# Single edits to a nanobody modelled against CDP-6-deoxy-delta-3,4-glucoseen reductase

The starting design was a 115-residue nanobody (VHH) that the model could not seat on its target with any confidence. The target was a sequence from Pseudomonadota annotated as CDP-6-deoxy-delta-3,4-glucoseen reductase, possibly a single domain of that protein. All structures and binding effects described here are computed predictions, and none was measured.

Target sequence: MNASVIALDRLLDERRVWKGQAQKTPSSSQPSGHSRLDASLPSGGWPEAALSEILLPRPGLGELQLLWPTLARLSQAGERLLLIAPPFLPYAPAWQLAGIDLHCLEIVHANEEDALWAAEQCLRSGSCGAVLCWPEHASDRALRRLQVAAETGQTLGFAYRPASAAHNPSPAALRLLLEGPAQVRVLKCRGGLAPARAIAL

Starting nanobody: QVQLVESGGGLVQAGGSLRLSCAASGFTIRYTIMYWYRQAPGKEREWVAAILSGIGFTEYADSVKGRFTISRDNAKNTVYLQMNSLKPEDTAVYYCYVSLRGSYWGQGTQVTVSA

The two are predicted to dock like this:
């Protein structure tokens, strides 16, 4: 990614924050499938063509189930789903029971640096419905690349990161913190004020 | 056990072409990123090309763009590097590489491009 792309992304973000004005956020065509979460987000669903971060203190807090409705919807529409370097072996029956068409599911195994490259390529291509990655140690620059790639390819990006990442700013359009099973806090949402209270899914 | 075996190297005149193959065993390339690297005498090993084997997206080092093409045949579990318009500076040992839980390299195949 060249410097002109990075500079433009930074300028757009700074202009939005600097203005400080409330704007009506267009409705998203990408519902999360969790009615309370969708009602709490400015766009009523996942931000379009953007990166959303899902932060969690440990695996097993429903982080995959958070995305089940989205992944089911996309795969049933024939959209490709990419899992980039997942830290687990997907258990196929669970995904099928969630309504996900496994023919649409592709997995890429790689180390963290190569996984970031792969995620960027898949997002930028515009050939995928969603790209899921687990960038545990991603720099701000790497996350900006993913956000820009999602915008370019008009693709949903999901980055699972440790809860400690909440201590640092992020270019992602949405940041969610899993506080427990079926309990999510919105840390950042583009286009509106983050809800003060955690949301029961 | 992960193994990568390169073949197809040789001596070729400048402007010529060669096709390298990398046969993989012990894993399925479809679910990985496959790479070609090269190492010229007295130089550090450098990246040449990459392919997301399942999807087919590719990327190349600037020095080879437009001349080299990486491809794969998932059914044969094999990755290829088509090298066209070869130059003497392409002379190197070419290595196939995959990053999984560890780093796995092939033994390499020599490509020599004479003026």
């Amino acid at each position: 990614m060249n410097a002109s792309v990075i500079a433009l992304d930074r300028l757009l973000d700074e202009r939005r924050v600097w203005k400080g004005q409330a704007q009506k956020t267009p409705s998203s065509s990408q519902p999360s499938g969790h009615s309370r979460l969708d009602a709490s987000l400015p766009s009523g669903g996942w931000p379009e063509a953007a990166l959303s971060e899902i932060l969690l203190p440990r695996p097993g807090l429903g982080e995959l189930q958070l995305l089940w409705p989205t992944l089911a919807r996309l795969s049933q529409a024939g959209e490709r789903l990419l899992l980039i370097a997942p830290p687990f072996l997907p258990y196929a029956p669970a995904w099928q029971l969630a309504g996900i068409d496994l023919h649409c599911l592709e997995i890429v195994h790689a180390n963290e640096e190569d996984a970031l490259w792969a995620a960027e390529q898949c997002l930028r291509s515009g050939s995928c419905g969603a790209v899921l990655c687990w960038p545990e140690h991603a720099s701000d620059r790497a996350l900006r690349r993913l956000q820009v790639a999602a915008e370019t390819g008009q693709t949903l990006g999901f980055a699972y990161r440790p809860a400690s990442a909440a201590h640092n700013p992020s270019p992602a359009a949405l940041r969610l913190l899993l506080e427990g099973p079926a309990q999510v806090r919105v840390l950042k949402c583009r286009g509106g004020l983050a809800p003060a209270r955690a949301i029961a899914l | 056990q992960v193994q990568l075996v390169e073949s197809g190297g040789g001596l070729v005149q400048a402007g010529g072409s060669l096709r390298l193959s990398c046969a993989a065993s012990g894993f399925t390339i479809r679910y990985t990123i496959m790479y070609w690297y090269r190492q010229a005498p007295g130089k550090e090993r450098e990246w040449v090309a990459a392919i997301l084997s399942g999807i087919g997206f590719t990327e190349y080092a600037d020095s080879v763009k437009g001349r080299f093409t990486i491809s794969r045949d998932n059914a044969k579990n094999t990755v290829y590097l088509q090298m066209n318009s070869l130059k003497p500076e392409d002379t190197a040992v070419y290595y196939c590489y995959v990053s999984l839980r560890g780093s796995y390299w092939g033994q390499g195949t020599q490509v020599t491009v004479s003026a």

Residues are numbered sequentially along each chain, without an antibody numbering scheme. Each mutant was made from, and compared with, the best design up to that point, called the working design.

## 1. L52->Y

The edit L52->Y, in the nanobody's CDR2, gave a mutant that was inferior by the score. It replaced an aliphatic side chain with a larger aromatic one bearing a hydroxyl. Neither version had a reliable pose, so no contact could account for the difference, and the starting sequence remained the working design.

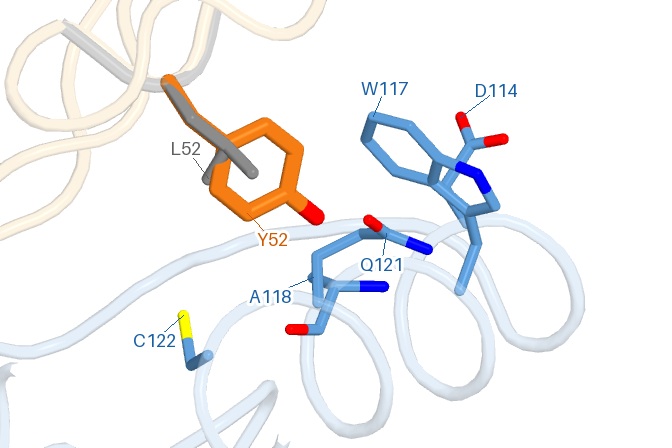
L52->Y near target W117, A118 and Q121, with the old binder laid onto the new pose, the old side chain in gray, the new one in orange and target residues in blue. Each close-up shows one of several predicted models, with close polar atoms joined by dashes; the text follows the consensus of the predictions, so the two can differ.

## 2. G54->V

With G54->V, also in CDR2, the nanobody was far more likely to bind, by the model. A well-defined pose appeared, in which V54 rested against target strand residues L82, E106 and V108 while its backbone hydrogen-bonded to target R80.

Glycine has no side chain to bury and leaves a loop flexible. The branched, nonpolar valine probably supplied an anchor on the strands and may also have restrained CDR2. This mutant became the working design.

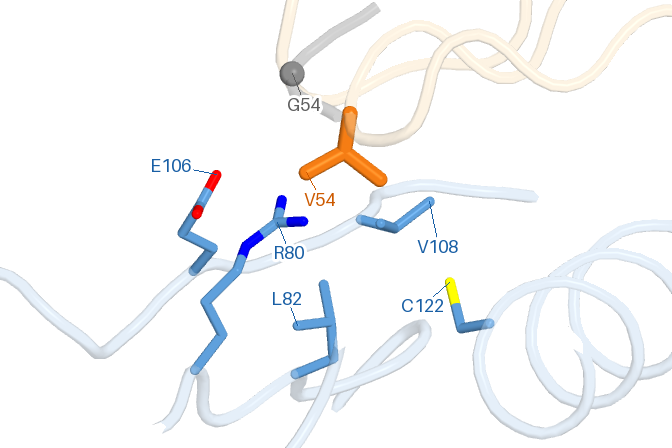
G54->V with target R80, L82, E106 and V108.

## 3. I55->L

The modelled interface deteriorated after I55->L in CDR2. I55 had lain against Q121 and C122 on the target's helix, whereas leucine kept C122 and touched R80 in place of Q121. Nanobody F57 reached target S125, and nanobody R30 was no longer near the like charge of target R80. However, V54 lost both its backbone hydrogen bond to R80 and its contact with target L82.

The two side chains are the same size, so moving the branch point apparently sufficed to disturb the neighbouring anchor. I55 was retained.

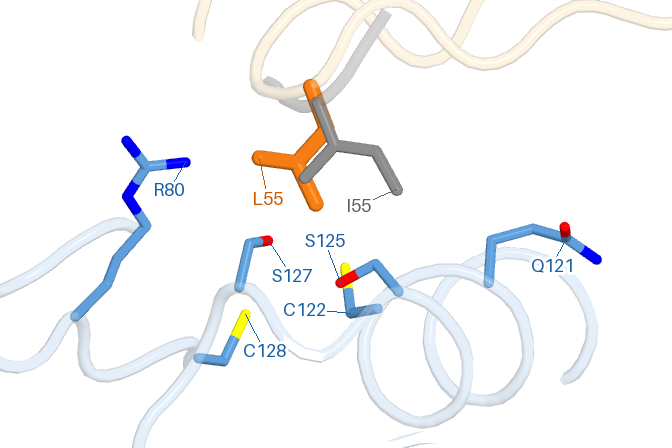
I55->L with target R80, Q121, C122 and S125.

## 4. I55->Q

The I55->Q mutant was expected to be a much weaker binder. Glutamine gave up the packing on target Q121 and C122 and formed a hydrogen bond to target loop residue S127. Nanobody F57 again reached target S125, but V54 lost its hydrogen bond to target R80 and its hold on L82 and V108.

A new polar contact seemed poor compensation for nonpolar packing at both positions 54 and 55. The edit was discarded.

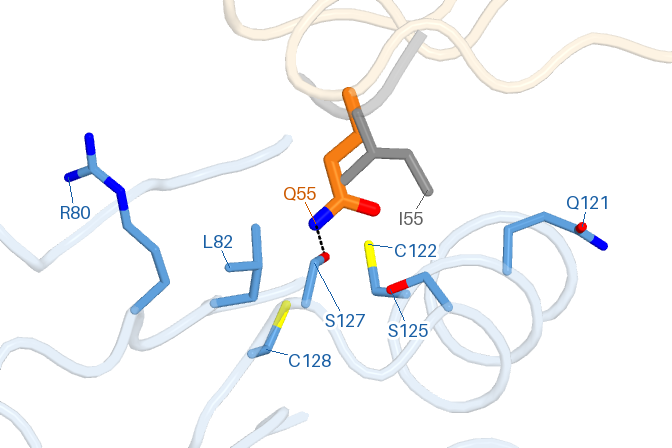
I55->Q with target R80, Q121, C122 and S127.

## 5. Y31->W

Y31->W, in CDR1, was inferior to the working design by the score. Y31 had packed against target I107 and made a backbone-to-backbone hydrogen bond with target H109. Tryptophan preserved both and also touched target E106.

The contacts therefore did not explain the decline, although the bulkier ring may have been awkward to fit beside the strand. Tyrosine stayed in place.

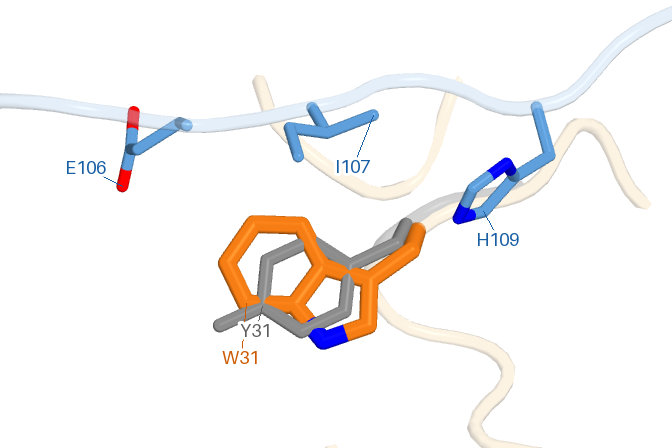
Y31->W with target E106, I107 and H109.

## 6. S99->Y

The modelled interface improved with S99->Y in CDR3. Serine had hydrogen-bonded to target N111, and tyrosine exchanged that bond for packing against both A110 and N111 in the same loop. Elsewhere, nanobody Y35 settled against target D114 and nanobody L100 against target H109, while L52 lost contact with target V108.

Covering this loop with a broad ring, together with the neighbouring gains, was probably worth more than serine's hydrogen bond. The edit joined V54 in the working design.

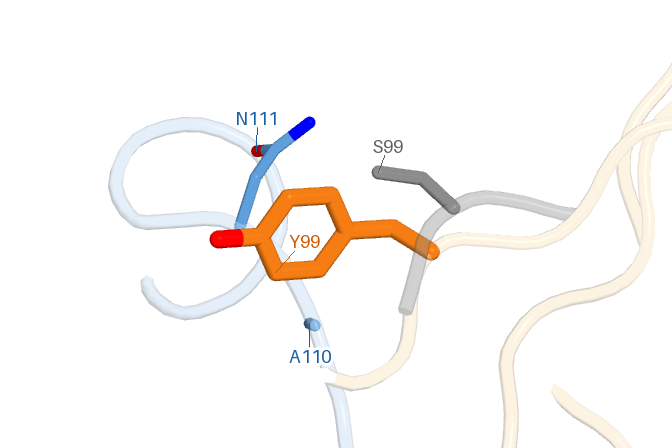
S99->Y with target A110 and N111.

## 7. I55->L with Y99 present

Repeated on the updated working design, I55->L made the nanobody less likely to bind, by the model. Leucine held on to target C122 but not Q121. Nanobody L52 regained target V108 and F57 touched target S125. Against that, Y31 left target E106, and V54 lost both its packing on V108 and its backbone hydrogen bond to target R80.

That bond had now disappeared in every substitution at position 55, suggesting that isoleucine helped to position V54. The working design was unchanged.

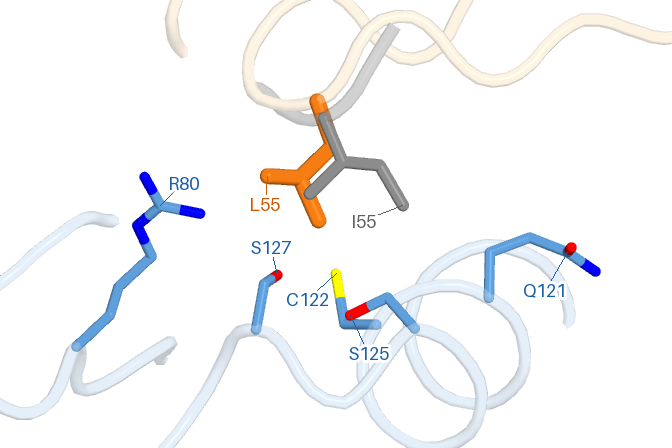
I55->L with target R80, Q121, C122 and S125.

## 8. L100->Y

For L100->Y in CDR3, a far weaker binder was predicted. Leucine had rested against target H109, but with tyrosine the model no longer placed the nanobody reliably.

The space beside H109 may have been too tight for a long, rigid ring, or CDR3 may have changed shape. Without a dependable pose, these explanations could not be distinguished. L100 was kept.

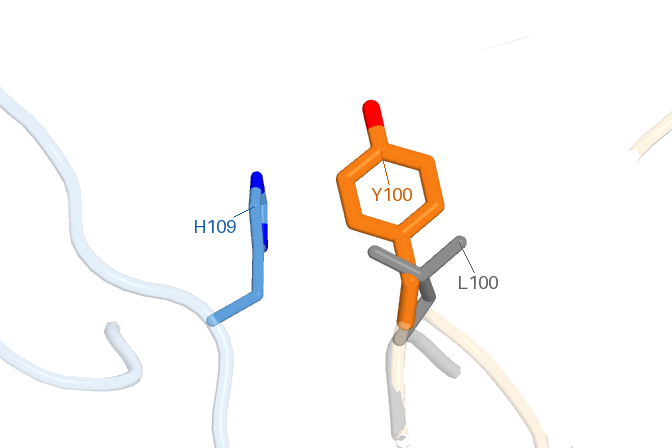
L100->Y near target H109, with the mutant laid onto the earlier design's pose.

## 9. R30->K

The CDR1 edit R30->K left the modelled interface about as good as before. Arginine had formed a salt bridge with target E106 while lying close to the positively charged target R80. Lysine maintained the salt bridge without that close approach.

Either basic residue appeared adequate, and moving away from the like charge brought no evident benefit. R30 remained in the working design.

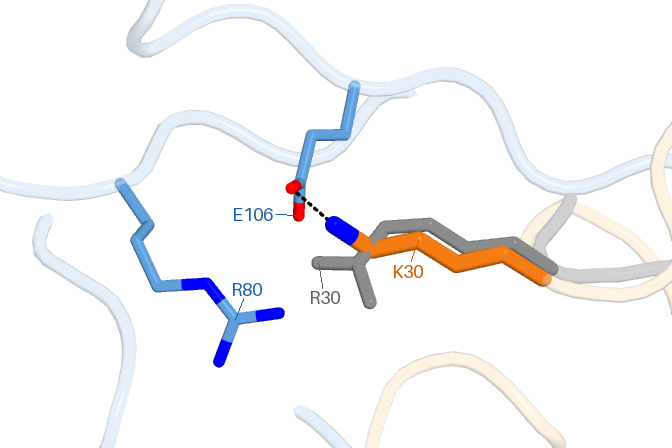
R30->K with target R80 and E106.

## 10. Y31->Q

Y31->Q produced a mutant that was superior by the score. Glutamine retained the packing on target I107 and the backbone hydrogen bond with target H109. It dropped the contact with target E106 that tyrosine made in this working design, and nanobody E59 lost a hydrogen bond to target W117.

These losses offered no direct explanation for the gain. Together with the tryptophan result, they suggested that position 31 needed no aromatic ring and that a slimmer, flexible side chain fitted more easily. Q31 was carried forward alongside V54 and Y99.

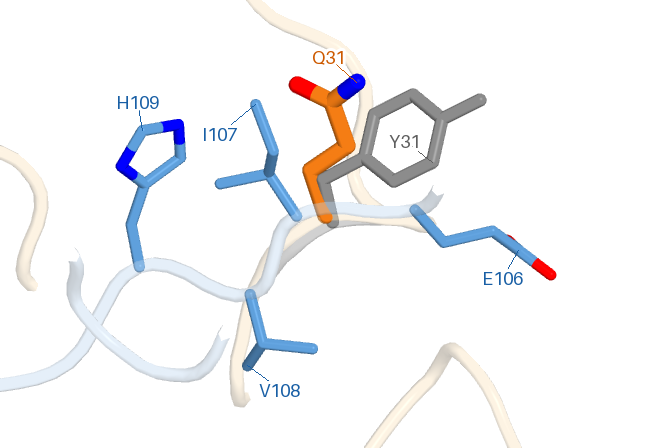
Y31->Q with target E106, I107, V108 and H109.

## 11. F57->L

After F57->L in CDR2, the nanobody was expected to bind more weakly. Both side chains packed against target helix residues W117 and Q121, so the contact partners did not reveal the cause. Phenylalanine's larger, flat face plausibly matched the tryptophan and glutamine better than leucine could. F57 was retained.

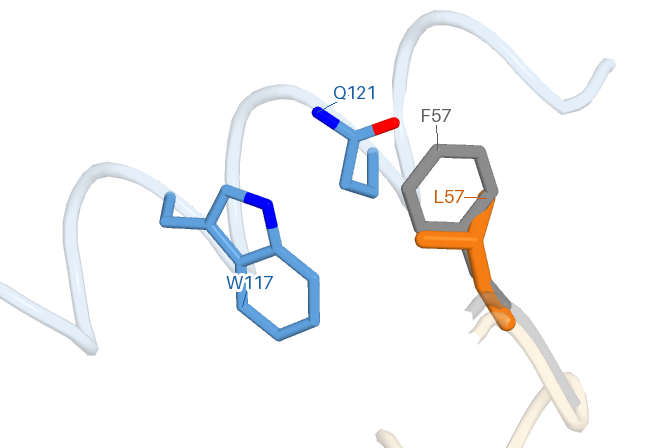
F57->L with target W117 and Q121.

## 12. L52->P

L52->P left the mutant much less likely to bind, by the model. Leucine had sat against target W117 and A118, and no trustworthy pose survived its replacement.

Proline shortens the side chain's reach, removes a backbone NH and restricts backbone geometry. It may thus have both weakened the helix contact and distorted the loop carrying V54, I55 and F57. The working design kept L52.

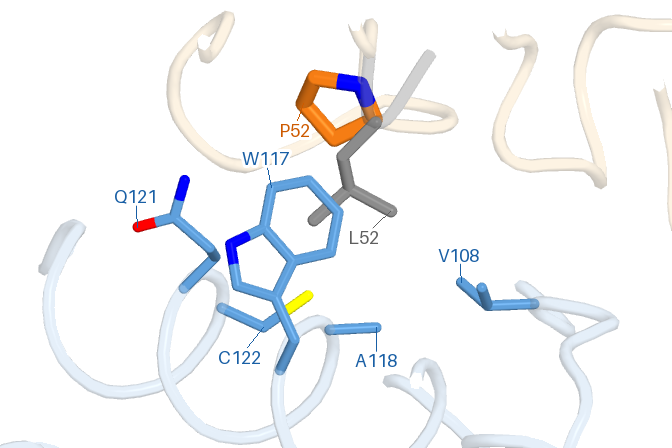
L52->P with target V108, W117, A118 and Q121.

## 13. I33->V

Shortening a CDR1 side chain with I33->V caused the modelled interface to deteriorate. Isoleucine had spanned target D114 and W117, whereas valine reached only W117. The extra carbon of isoleucine probably filled useful space against the helix, and the edit was not adopted.

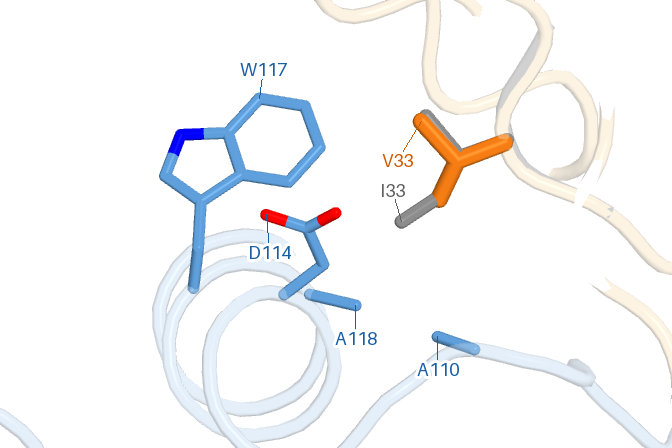
I33->V with target A110, D114, W117 and A118.

## 14. T32->N

By the score, T32->N in CDR1 was inferior. Threonine had only grazed target H109, while asparagine packed against it, and nanobody E59 recovered its hydrogen bond to target W117.

The added contacts did not account for the outcome. Threonine's branched side chain may have supported the shape of CDR1 better. T32 stayed.

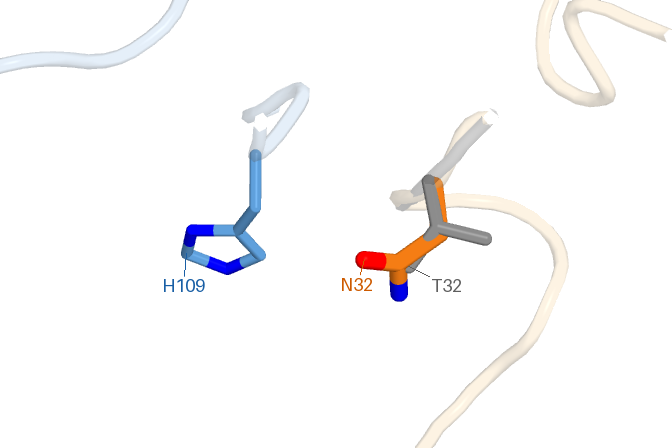
T32->N with target H109.

## 15. V54->H

The model rated the V54->H mutant less likely to bind. Histidine kept the packing on target E106 and V108, added target L82 and hydrogen-bonded to E106. However, the backbone hydrogen bond to target R80 was lost.

The larger, more polar ring may have shifted the backbone or suited the partly nonpolar patch less well. Considered with the original glycine, this suggested a preference for a compact hydrophobic side chain. V54 was kept.

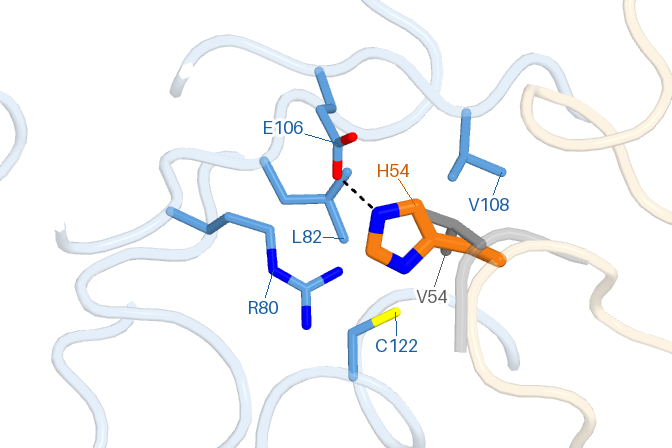
V54->H with target R80, L82, E106 and V108.

## 16. E59->F

E59->F, in CDR2, was expected to weaken binding. Glutamate and phenylalanine both packed against target W117, leaving the difference unexplained by contacts. An aromatic partner for the tryptophan offered no apparent advantage, perhaps because this position suited a flexible, polar residue. E59 was retained.

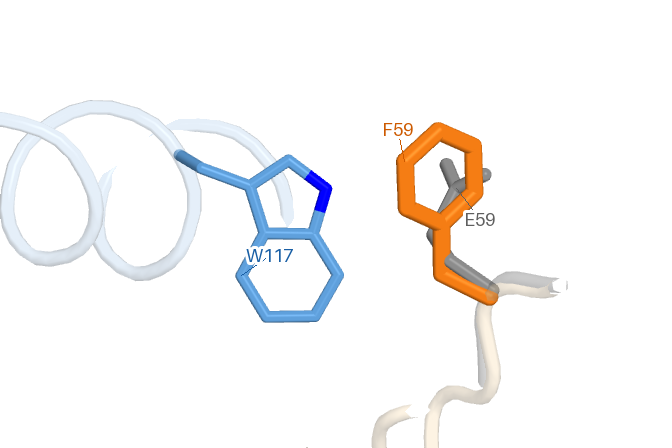
E59->F with target W117.

## The best design and what the target favored

The best design carried G54->V, S99->Y and Y31->Q. It had a confidently predicted interface and was far superior to the starting design by the score.

Final nanobody: QVQLVESGGGLVQAGGSLRLSCAASGFTIRQTIMYWYRQAPGKEREWVAAILSVIGFTEYADSVKGRFTISRDNAKNTVYLQMNSLKPEDTAVYYCYVYLRGSYWGQGTQVTVSA

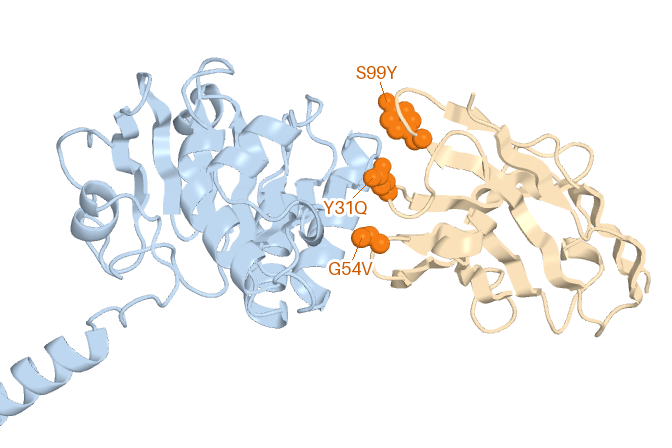
The whole final complex, with the target in pale blue, the nanobody in pale orange and the side chains that differ from the start as orange spheres.

On the target's strands, the predictions favored a compact hydrophobic residue at nanobody position 54, where valine packed on E106 and V108 and its backbone bonded to R80. Either arginine or lysine at position 30 paired with target E106. Glutamine was preferred to the aromatics tried at position 31, where it packed on target I107 and kept a backbone bond to H109.

Along the target's helix, the predictions favored closely fitted nonpolar side chains: nanobody I33 on D114 and W117, L52 on W117 and A118, I55 on Q121 and C122, and F57 on W117 and Q121. Nanobody Y35 packed on and hydrogen-bonded to target D114, and E59 lay against W117. At the target's H109–N111 loop, the preferred arrangement was tyrosine at position 99 beside leucine at 100.

The predictions argued most strongly against glycine at 54, proline at 52, glutamine at 55 and tyrosine at 100. They also disfavored smaller side chains at 33 and 57, leucine at 55, histidine at 54, asparagine at 32 and phenylalanine at 59. Added hydrogen bonds did not by themselves signal improvement, and side-chain shape appeared to matter more, particularly around V54 and its backbone bond to target R80.